User: The target is the chi subunit of DNA polymerase III from Betaproteobacteria, and the binder is a 63-residue minibinder.

Target sequence: MTEVAFHFNAPDKLAYACRLLRKAVMQGSRVVVTAPAELLARLDVLLWTFSQTDFVAHVRLPMRHAPQAGMVTTLALTPVVLADDASAPDVPHRQVLLNLGSDMPRGFTTYARVIEVVSLDDEDRQLARDRWKSYTAQGYAIVRHDLQLAS

Starting binder: MPLRTFRERYRLALEAMRLRGGIEEFRRRRPREFRKVYEGFRREAEREGREDDFDEVSREIIR

Modelled complex:
């Protein structure tokens, strides 16, 4: 059964996502990120350059061209996937799904873990409470992580 | 978890650019991102004595 965690009180979702993804890659984890397309586009740019010491290898799906055999191998080796649709059949791995958006992530039950990220914005928090209720109504136990520890 | 080698990490970075429509297209559209990744690996190669690996992968993938 998919494990669900909420990471709440993130002051900057994209900055937090970059740090989380870097750590996950260093630990050998494979992560799919889903969010609205505009947010994924911004994350894509940031991931190329945010770390001065490590490159976070990532790909954006869907790709511009139909995949060929060499492209399929590179995709399978790429630890971070930015997916407009996390349920799409071309998504190469199903370990961790990182949701930066406000909607229930499509296809989340096919992932071993889901990480929900919630900002300090009141509307974002309300939408996250709705997702929380949906997860608990479906029988998922939720692990909480408060990112604003000093408050 | 086993770490990828320098060659594997650098190759994966360049292949990720290739997936974006090709290396030349990526360099043209995102020159700052290309330079940061390329120079980052070049500096690492110098620090770790991997210059031959850096040059070989560069020649293989970059025109």
């Amino acid at each position: 059964m998919t494990e669900v965690a909420f990471h709440f009180n993130a002051p900057d979702k994209l900055a937090y996502a970059c740090r989380l993804l870097r750590k996950a890659v260093m630990q050998g984890s494979r992560v799919v990120v889903t969010a609205p397309a505009e947010l994924l586009a911004r994350l894509d740019v940031l991931l190329w350059t945010f770390s001065q010491t490590d490159f976070v290898a990532h790909v954006r799906l869907p790709m511009r061209h139909a995949p060929q055999a060499g492209m399929v191998t590179t995709l399978a080796l790429t630890p971070v996937v930015l997916a407009d649709d996390a349920s799409a059949p071309d998504v190469p791995h199903r370990q961790v799904l990182l949701n930066l958006g406000s909607d229930m992530p499509r296809g989340f039950t096919t992932y071993a873990r889901v990480i929900e990220v919630v900002s300090l914005d009141d509307e974002d928090r309300q939408l996250a409470r709705d997702r929380w209720k949906s997860y608990t109504a479906q029988g998922y136990a939720i692990v909480r992580h408060d990112l604003q520890l000093a408050s | 978890m086993p770490l990828r080698t320098f060659r594997e990490r650098y190759r994966l970075a360049l292949e990720a650019m290739r997936l974006r429509g090709g290396i030349e297209e990526f360099r043209r559209r995102r020159p700052r991102e290309f330079r940061k990744v390329y120079e980052g690996f070049r500096r690492e190669a110098e620090r770790e004595g991997r210059e031959d690996d850096f040059d070989e992968v560069s020649r293989e993938i970059i025109r």

Which site is involved?

Reply: The site includes the target's helical residues D44, W48 and T49, a loop and strand running from Q52 to R60, and the stretch from Q68 to P79. All structures and outcomes here are computed, not measured, so real binding may differ.

User: What is the predicted effect of M1S on binding?

Reply: Improvement. The starting binder has no reliable placement, whereas this mutant settles onto the target, its N-terminal serine just grazing target G28. So faint a contact does not explain the gain. M1S becomes the baseline.

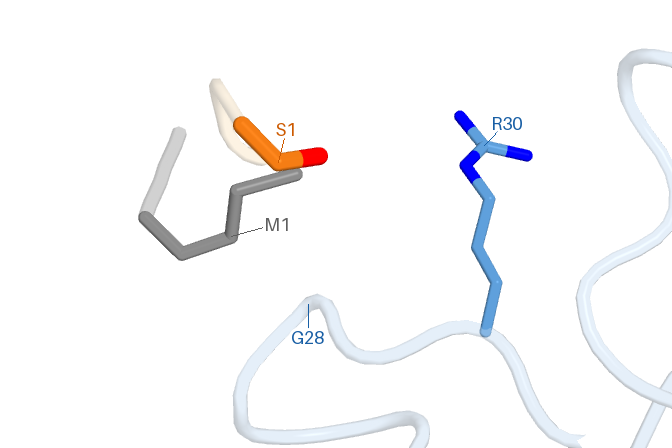
M1S near target G28 and R30, with the old binder laid onto the new pose, the old side chain gray, the new one orange and target residues blue. Here and below, any dashes link polar atoms that lie close in one sampled model; the text follows the consensus of the predictions, so the two can differ.

User: Is F26L/R30Y expected to strengthen or weaken the complex?

Reply: Weaken it greatly. In the baseline, binder F26 in helix 2 rests against target W48, and binder R30, in a loop, forms a salt bridge with target D44. The mutant cannot be placed with confidence. Losing the aromatic ring at 26, the positive charge at 30 or both could be responsible.

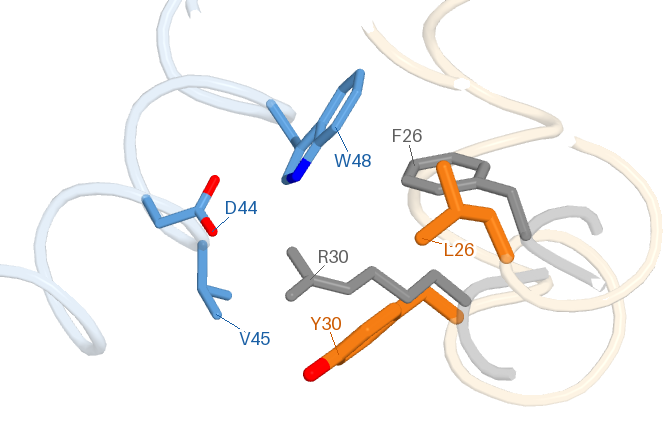
F26L/R30Y with target D44, V45 and W48.

User: What is your verdict on E33R: a help, a hindrance or neither?

Reply: Neither, by prediction. Binder E33 in helix 3 lies against target W48 and T49, while arginine keeps only W48. The pose shifts, so binder L3 and R4 meet target Q27 and V25, while binder R4 leaves target L77 and binder L12 leaves target A57 and T78. These changes may cancel out, and the baseline keeps E33.

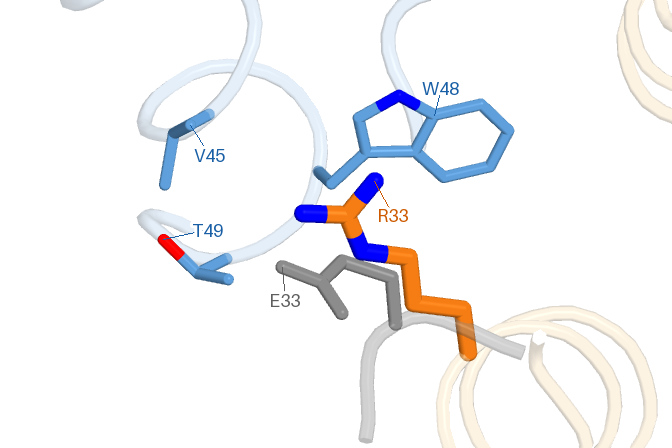
E33R with target V45, W48 and T49.

User: Is it true that R20W/F26L would leave binding unaffected?

Reply: No, predicted binding drops. Binder R20 in helix 1 makes a salt bridge with target D44, leans on target W48 and hydrogen bonds to target H58, including its backbone. Tryptophan cannot supply that charge, and F26L again removes a ring beside target W48. The pose becomes uncertain, and the two effects cannot be separated.

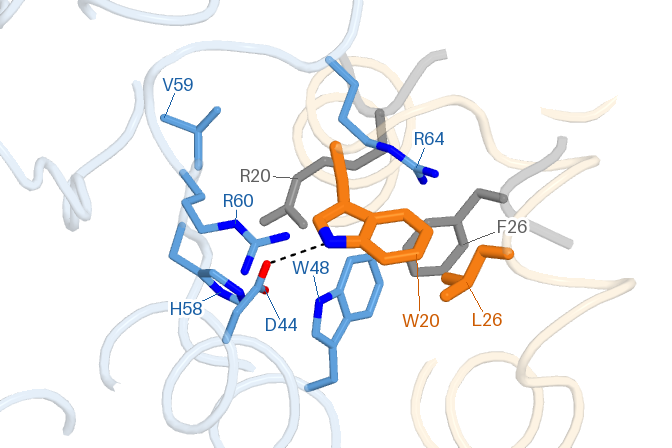
R20W/F26L with target D44, W48 and H58 to R60.

User: Describe the predicted consequence of M17L/L19I.

Reply: Decline, and a large one. In helix 1, binder M17 contacts target W48, and binder L19 sits against target V59, M71 and T74. Both replacements remain hydrophobic, yet no dependable pose emerges. Shape may matter here, since leucine branches where methionine is slender, and isoleucine branches closer to the backbone than leucine.

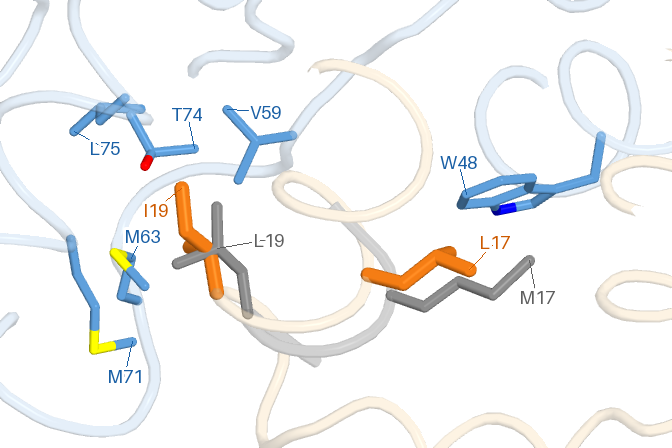
M17L/L19I with target W48, V59, M71 and T74.

User: Does K36V strengthen or weaken the modelled complex?

Reply: Strengthens it. Binder K36 in helix 3 touches target T49 and hydrogen bonds to its backbone. Valine gives up the bond but keeps the contact, while binder V37 gains target W48 and binder L12 loses target T78. A compact nonpolar side chain may let helix 3 sit more snugly. The baseline is now M1S/K36V.

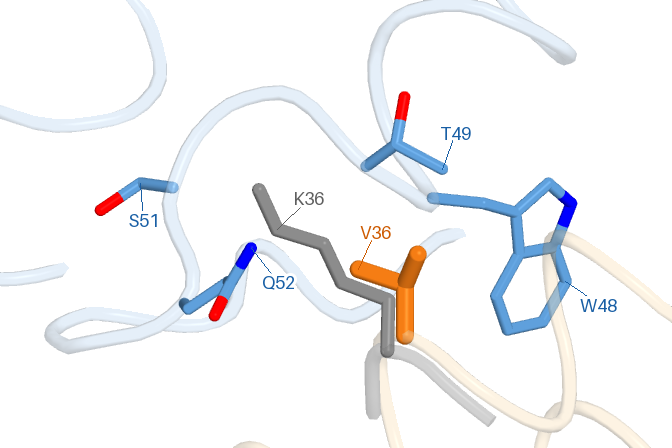
K36V with target W48, T49, S51 and Q52.

User: Is G21Y/R32T a help, a hindrance or neither?

Reply: A major hindrance to predicted binding. Binder G21, in a loop, only brushes target H65, and binder R32 in helix 3 has no lasting partner on the target, so contacts do not explain why the mutant loses its defined pose. Possibly the turn after helix 1 needs glycine's flexibility, but that edit is not isolated.

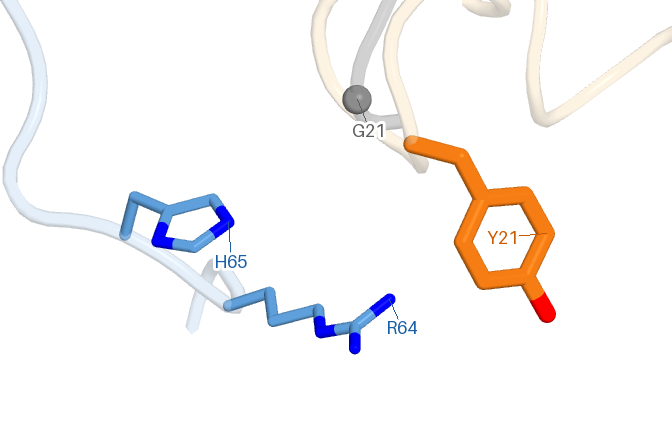
G21Y with target R64 and H65.

User: Would L12T/V37S leave binding unchanged?

Reply: No, binding is expected to fall sharply. Binder L12 in helix 1 nestles against target A57 and L77, and binder V37 in helix 3 against target W48 and F55. The mutant has no trustworthy placement. Smaller, polar side chains probably cover these nonpolar surfaces poorly, though either edit could dominate.

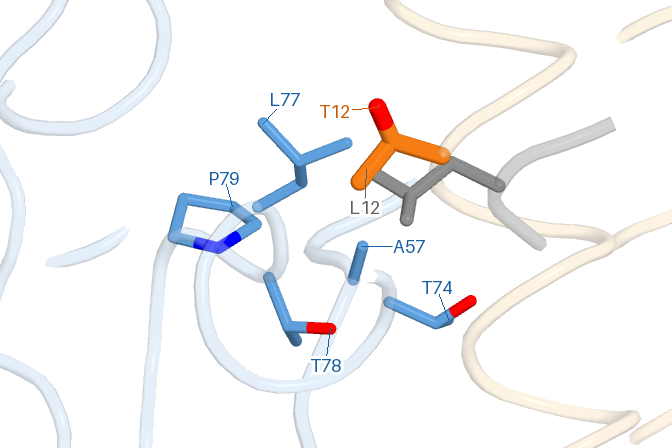
L12T with target A57, T74, L77 and T78.

User: What verdict sums up the prediction for L3P?

Reply: Decline. Binder L3, in the N-terminal loop, skims target M26, and proline makes no consistent contact. Binder L12 gains target T78 and binder R43 hydrogen bonds to target Q52, but binder R20 loses its bond to the backbone of target H58. Proline's rigidity may alter how helix 1 sits.

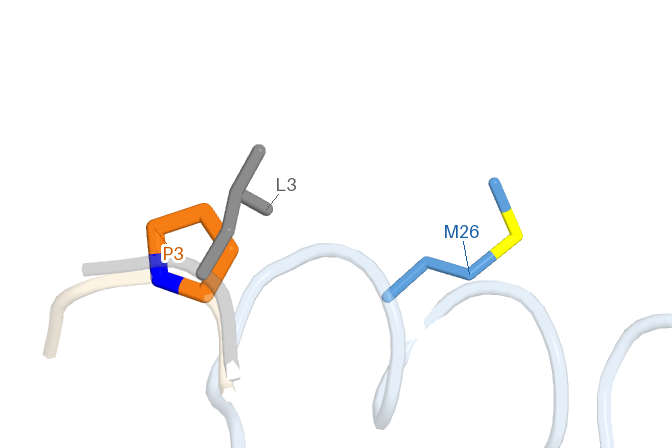
L3P with target M26.

User: Does F26I/E33V make the complex stronger or weaker?

Reply: Much weaker, as computed. Binder F26 and E33 both border target W48, and with two beta-branched replacements the binder finds no convincing pose. Position 33 tolerates arginine, and every mutant lacking F26 fares worse, which casts suspicion on F26I. However, F26 never changes alone, and valine lacks arginine's reach.

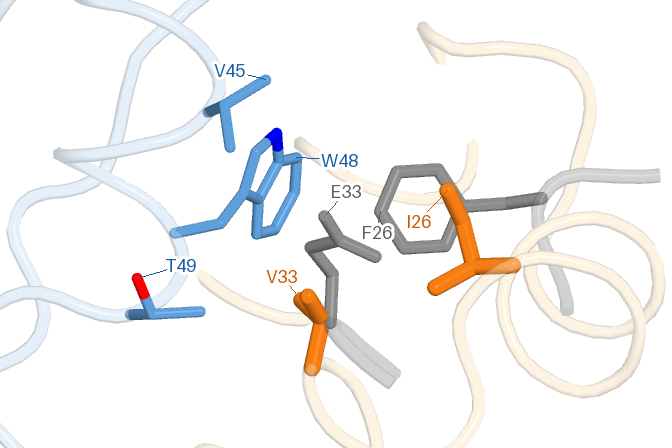
F26I/E33V with target V45, W48 and T49.

User: What is the verdict on R20Y: help, hindrance or neither?

Reply: A predicted hindrance. Tyrosine stays against target W48, touches target D44 and V59, and hydrogen bonds to D44 and the backbone of target R60. However, arginine's salt bridge and its bonds to target H58 disappear. Binder L19 gains target M63, but binder R30 comes near the similarly charged target R60. Poorer charge pairing probably outweighs the added packing.

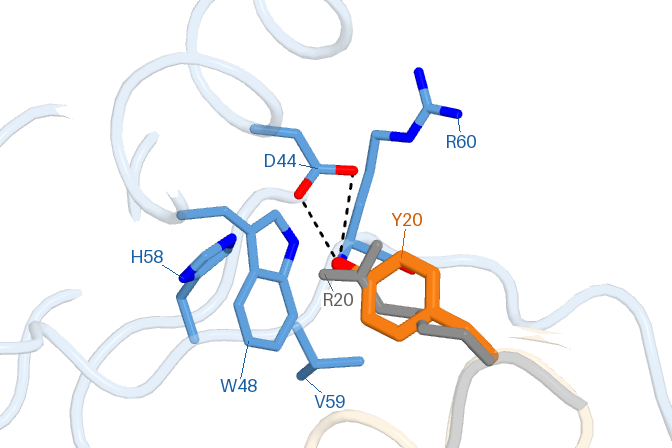
R20Y with target D44, W48, H58, V59 and R60.

User: Is it true that I61V would leave binding as it is?

Reply: Yes, predicted binding is essentially unaffected. Neither side chain at this helix 4 position steadily engages the target, which may be why trimming it matters little. Binder L19 picks up target M63 without evident benefit, and the baseline keeps I61.

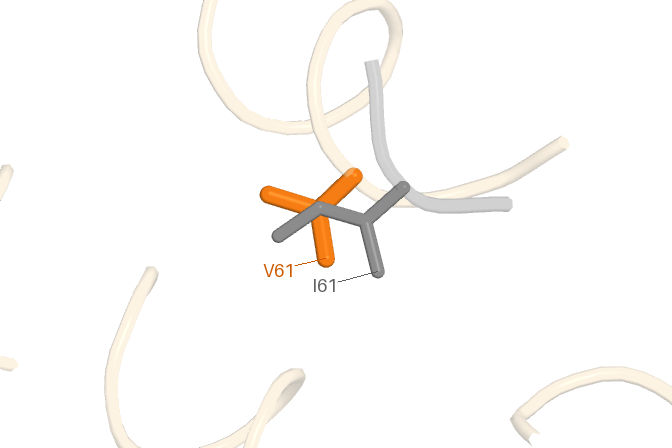
I61V, with no target residue near enough to draw.

User: What is expected of M17A/F41D?

Reply: Decline, a steep one. Binder M17 meets target W48, and binder F41 in helix 3 meets target F55. Alanine removes most of one hydrophobic side chain, and aspartate puts a charge in place of the other. Either could account for the mutant having no settled pose.

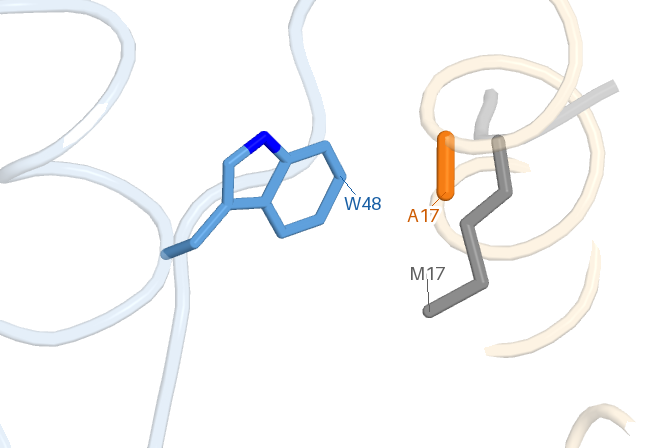
M17A with target W48.

User: Does A16L/I23V strengthen or weaken the predicted complex?

Reply: Strengthens it greatly. Binder A16 in helix 1 touches only target W48, whereas leucine reaches target F55, A57, H58, T74 and T78, apparently filling a hollow. Binder L19 trades target V59 for Q68, and binder R30 loses its salt bridge to target D44, so that bridge seems dispensable. Position 23 in helix 2 has no stable contact before or after, making A16L the likelier cause, although it is not isolated. Both edits join the baseline.

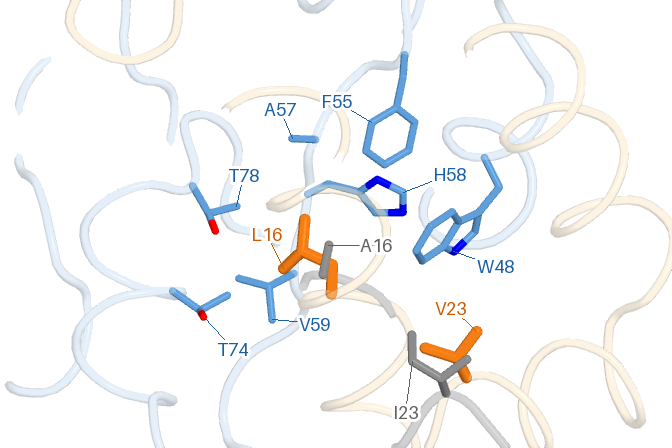
A16L/I23V with target W48, F55, A57, H58, T74 and T78.

User: Would V37F help, hinder or do neither?

Reply: It severely hinders modelled binding. Binder V37 fits against both target W48 and F55, but phenylalanine keeps only F55, and binder L16 loses target H58. The ring is probably too bulky for this spot, even with aromatic neighbours.

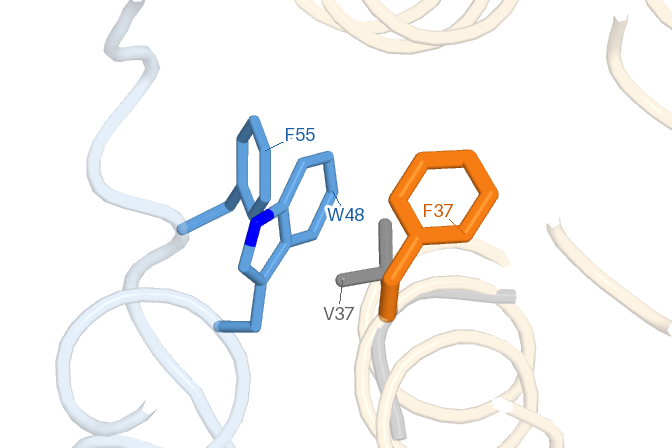
V37F with target W48 and F55.

User: Is binding unaffected by L16S/M17F?

Reply: No, it is predicted to drop. Serine gives up all of binder L16's partners and touches only target W48, while phenylalanine at 17 keeps methionine's contact with W48. Binder E15 gains target T74, but binder L12 and L19 lose target L77 and Q68. Emptying the hollow is a plausible cause, though M17F may contribute.

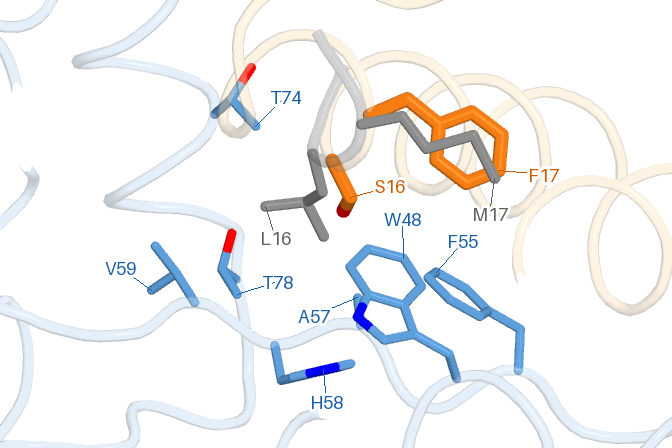
L16S/M17F with target W48, F55, A57, H58, T74 and T78.

User: Give the predicted binding consequence of V37T.

Reply: None, essentially. Threonine has nearly valine's shape, keeps target W48 and F55, and adds a hydrogen bond to the backbone of W48. The salt bridge between binder R30 and target D44 also returns. The new bonds may only offset the cost of burying a hydroxyl group, and the baseline keeps V37.

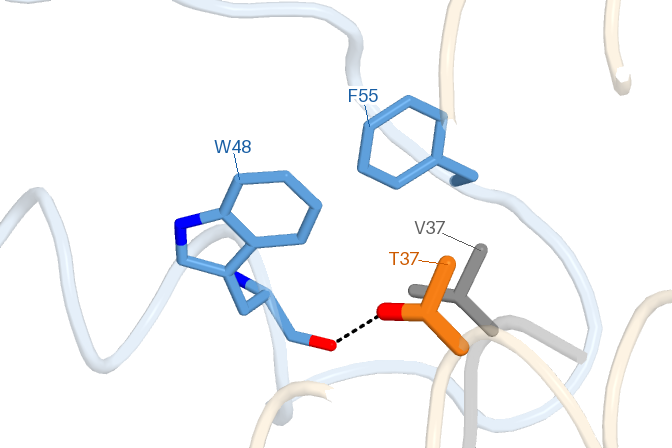
V37T with target W48 and F55.

User: Which design comes out best overall?

Reply: M1S/A16L/I23V/K36V, which has a confidently modelled interface and is predicted to bind far better than the start.

Its sequence: SPLRTFRERYRLALELMRLRGGVEEFRRRRPREFRVVYEGFRREAEREGREDDFDEVSREIIR

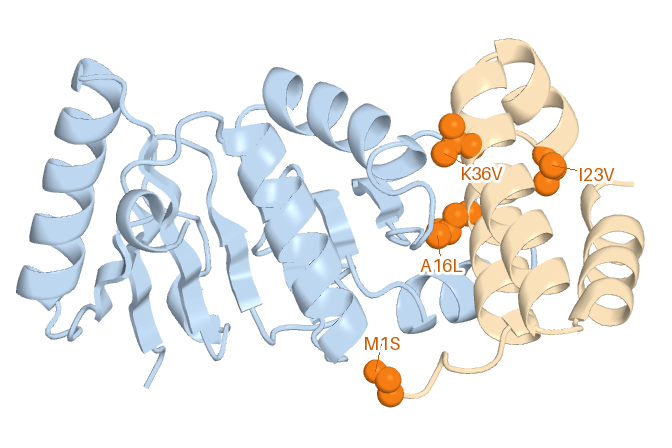
The final complex, with the target pale blue, the binder pale orange and side chains that differ from the start as orange spheres.

User: What does this target want from a binder?

Reply: The predictions favor closely fitted, mostly hydrophobic cover for target W48 and F55. Binder M17, F26, E33 and V37 surround the tryptophan, while binder A13, L16, V37 and F41 meet the phenylalanine. Leucines at binder 12, 16 and 19 extend that cover toward target A57, M71, T74 and L77. Arginine is favored at binder 20, pairing with target D44 and the backbone of target H58. In helix 3, valine suits position 36, beside target T49, and a small branched valine or threonine suits 37.

The predictions argue against aromatics at binder 20 or 37 and proline at 3. Paired edits also suggest, less firmly, avoiding small or polar replacements at 12, 16, 17 and 41, altered branching at 17 and 19, and the loss of G21 or F26. Extra hydrogen bonds do not reliably raise predicted binding, so side chains that match the shape of the site are the better guide.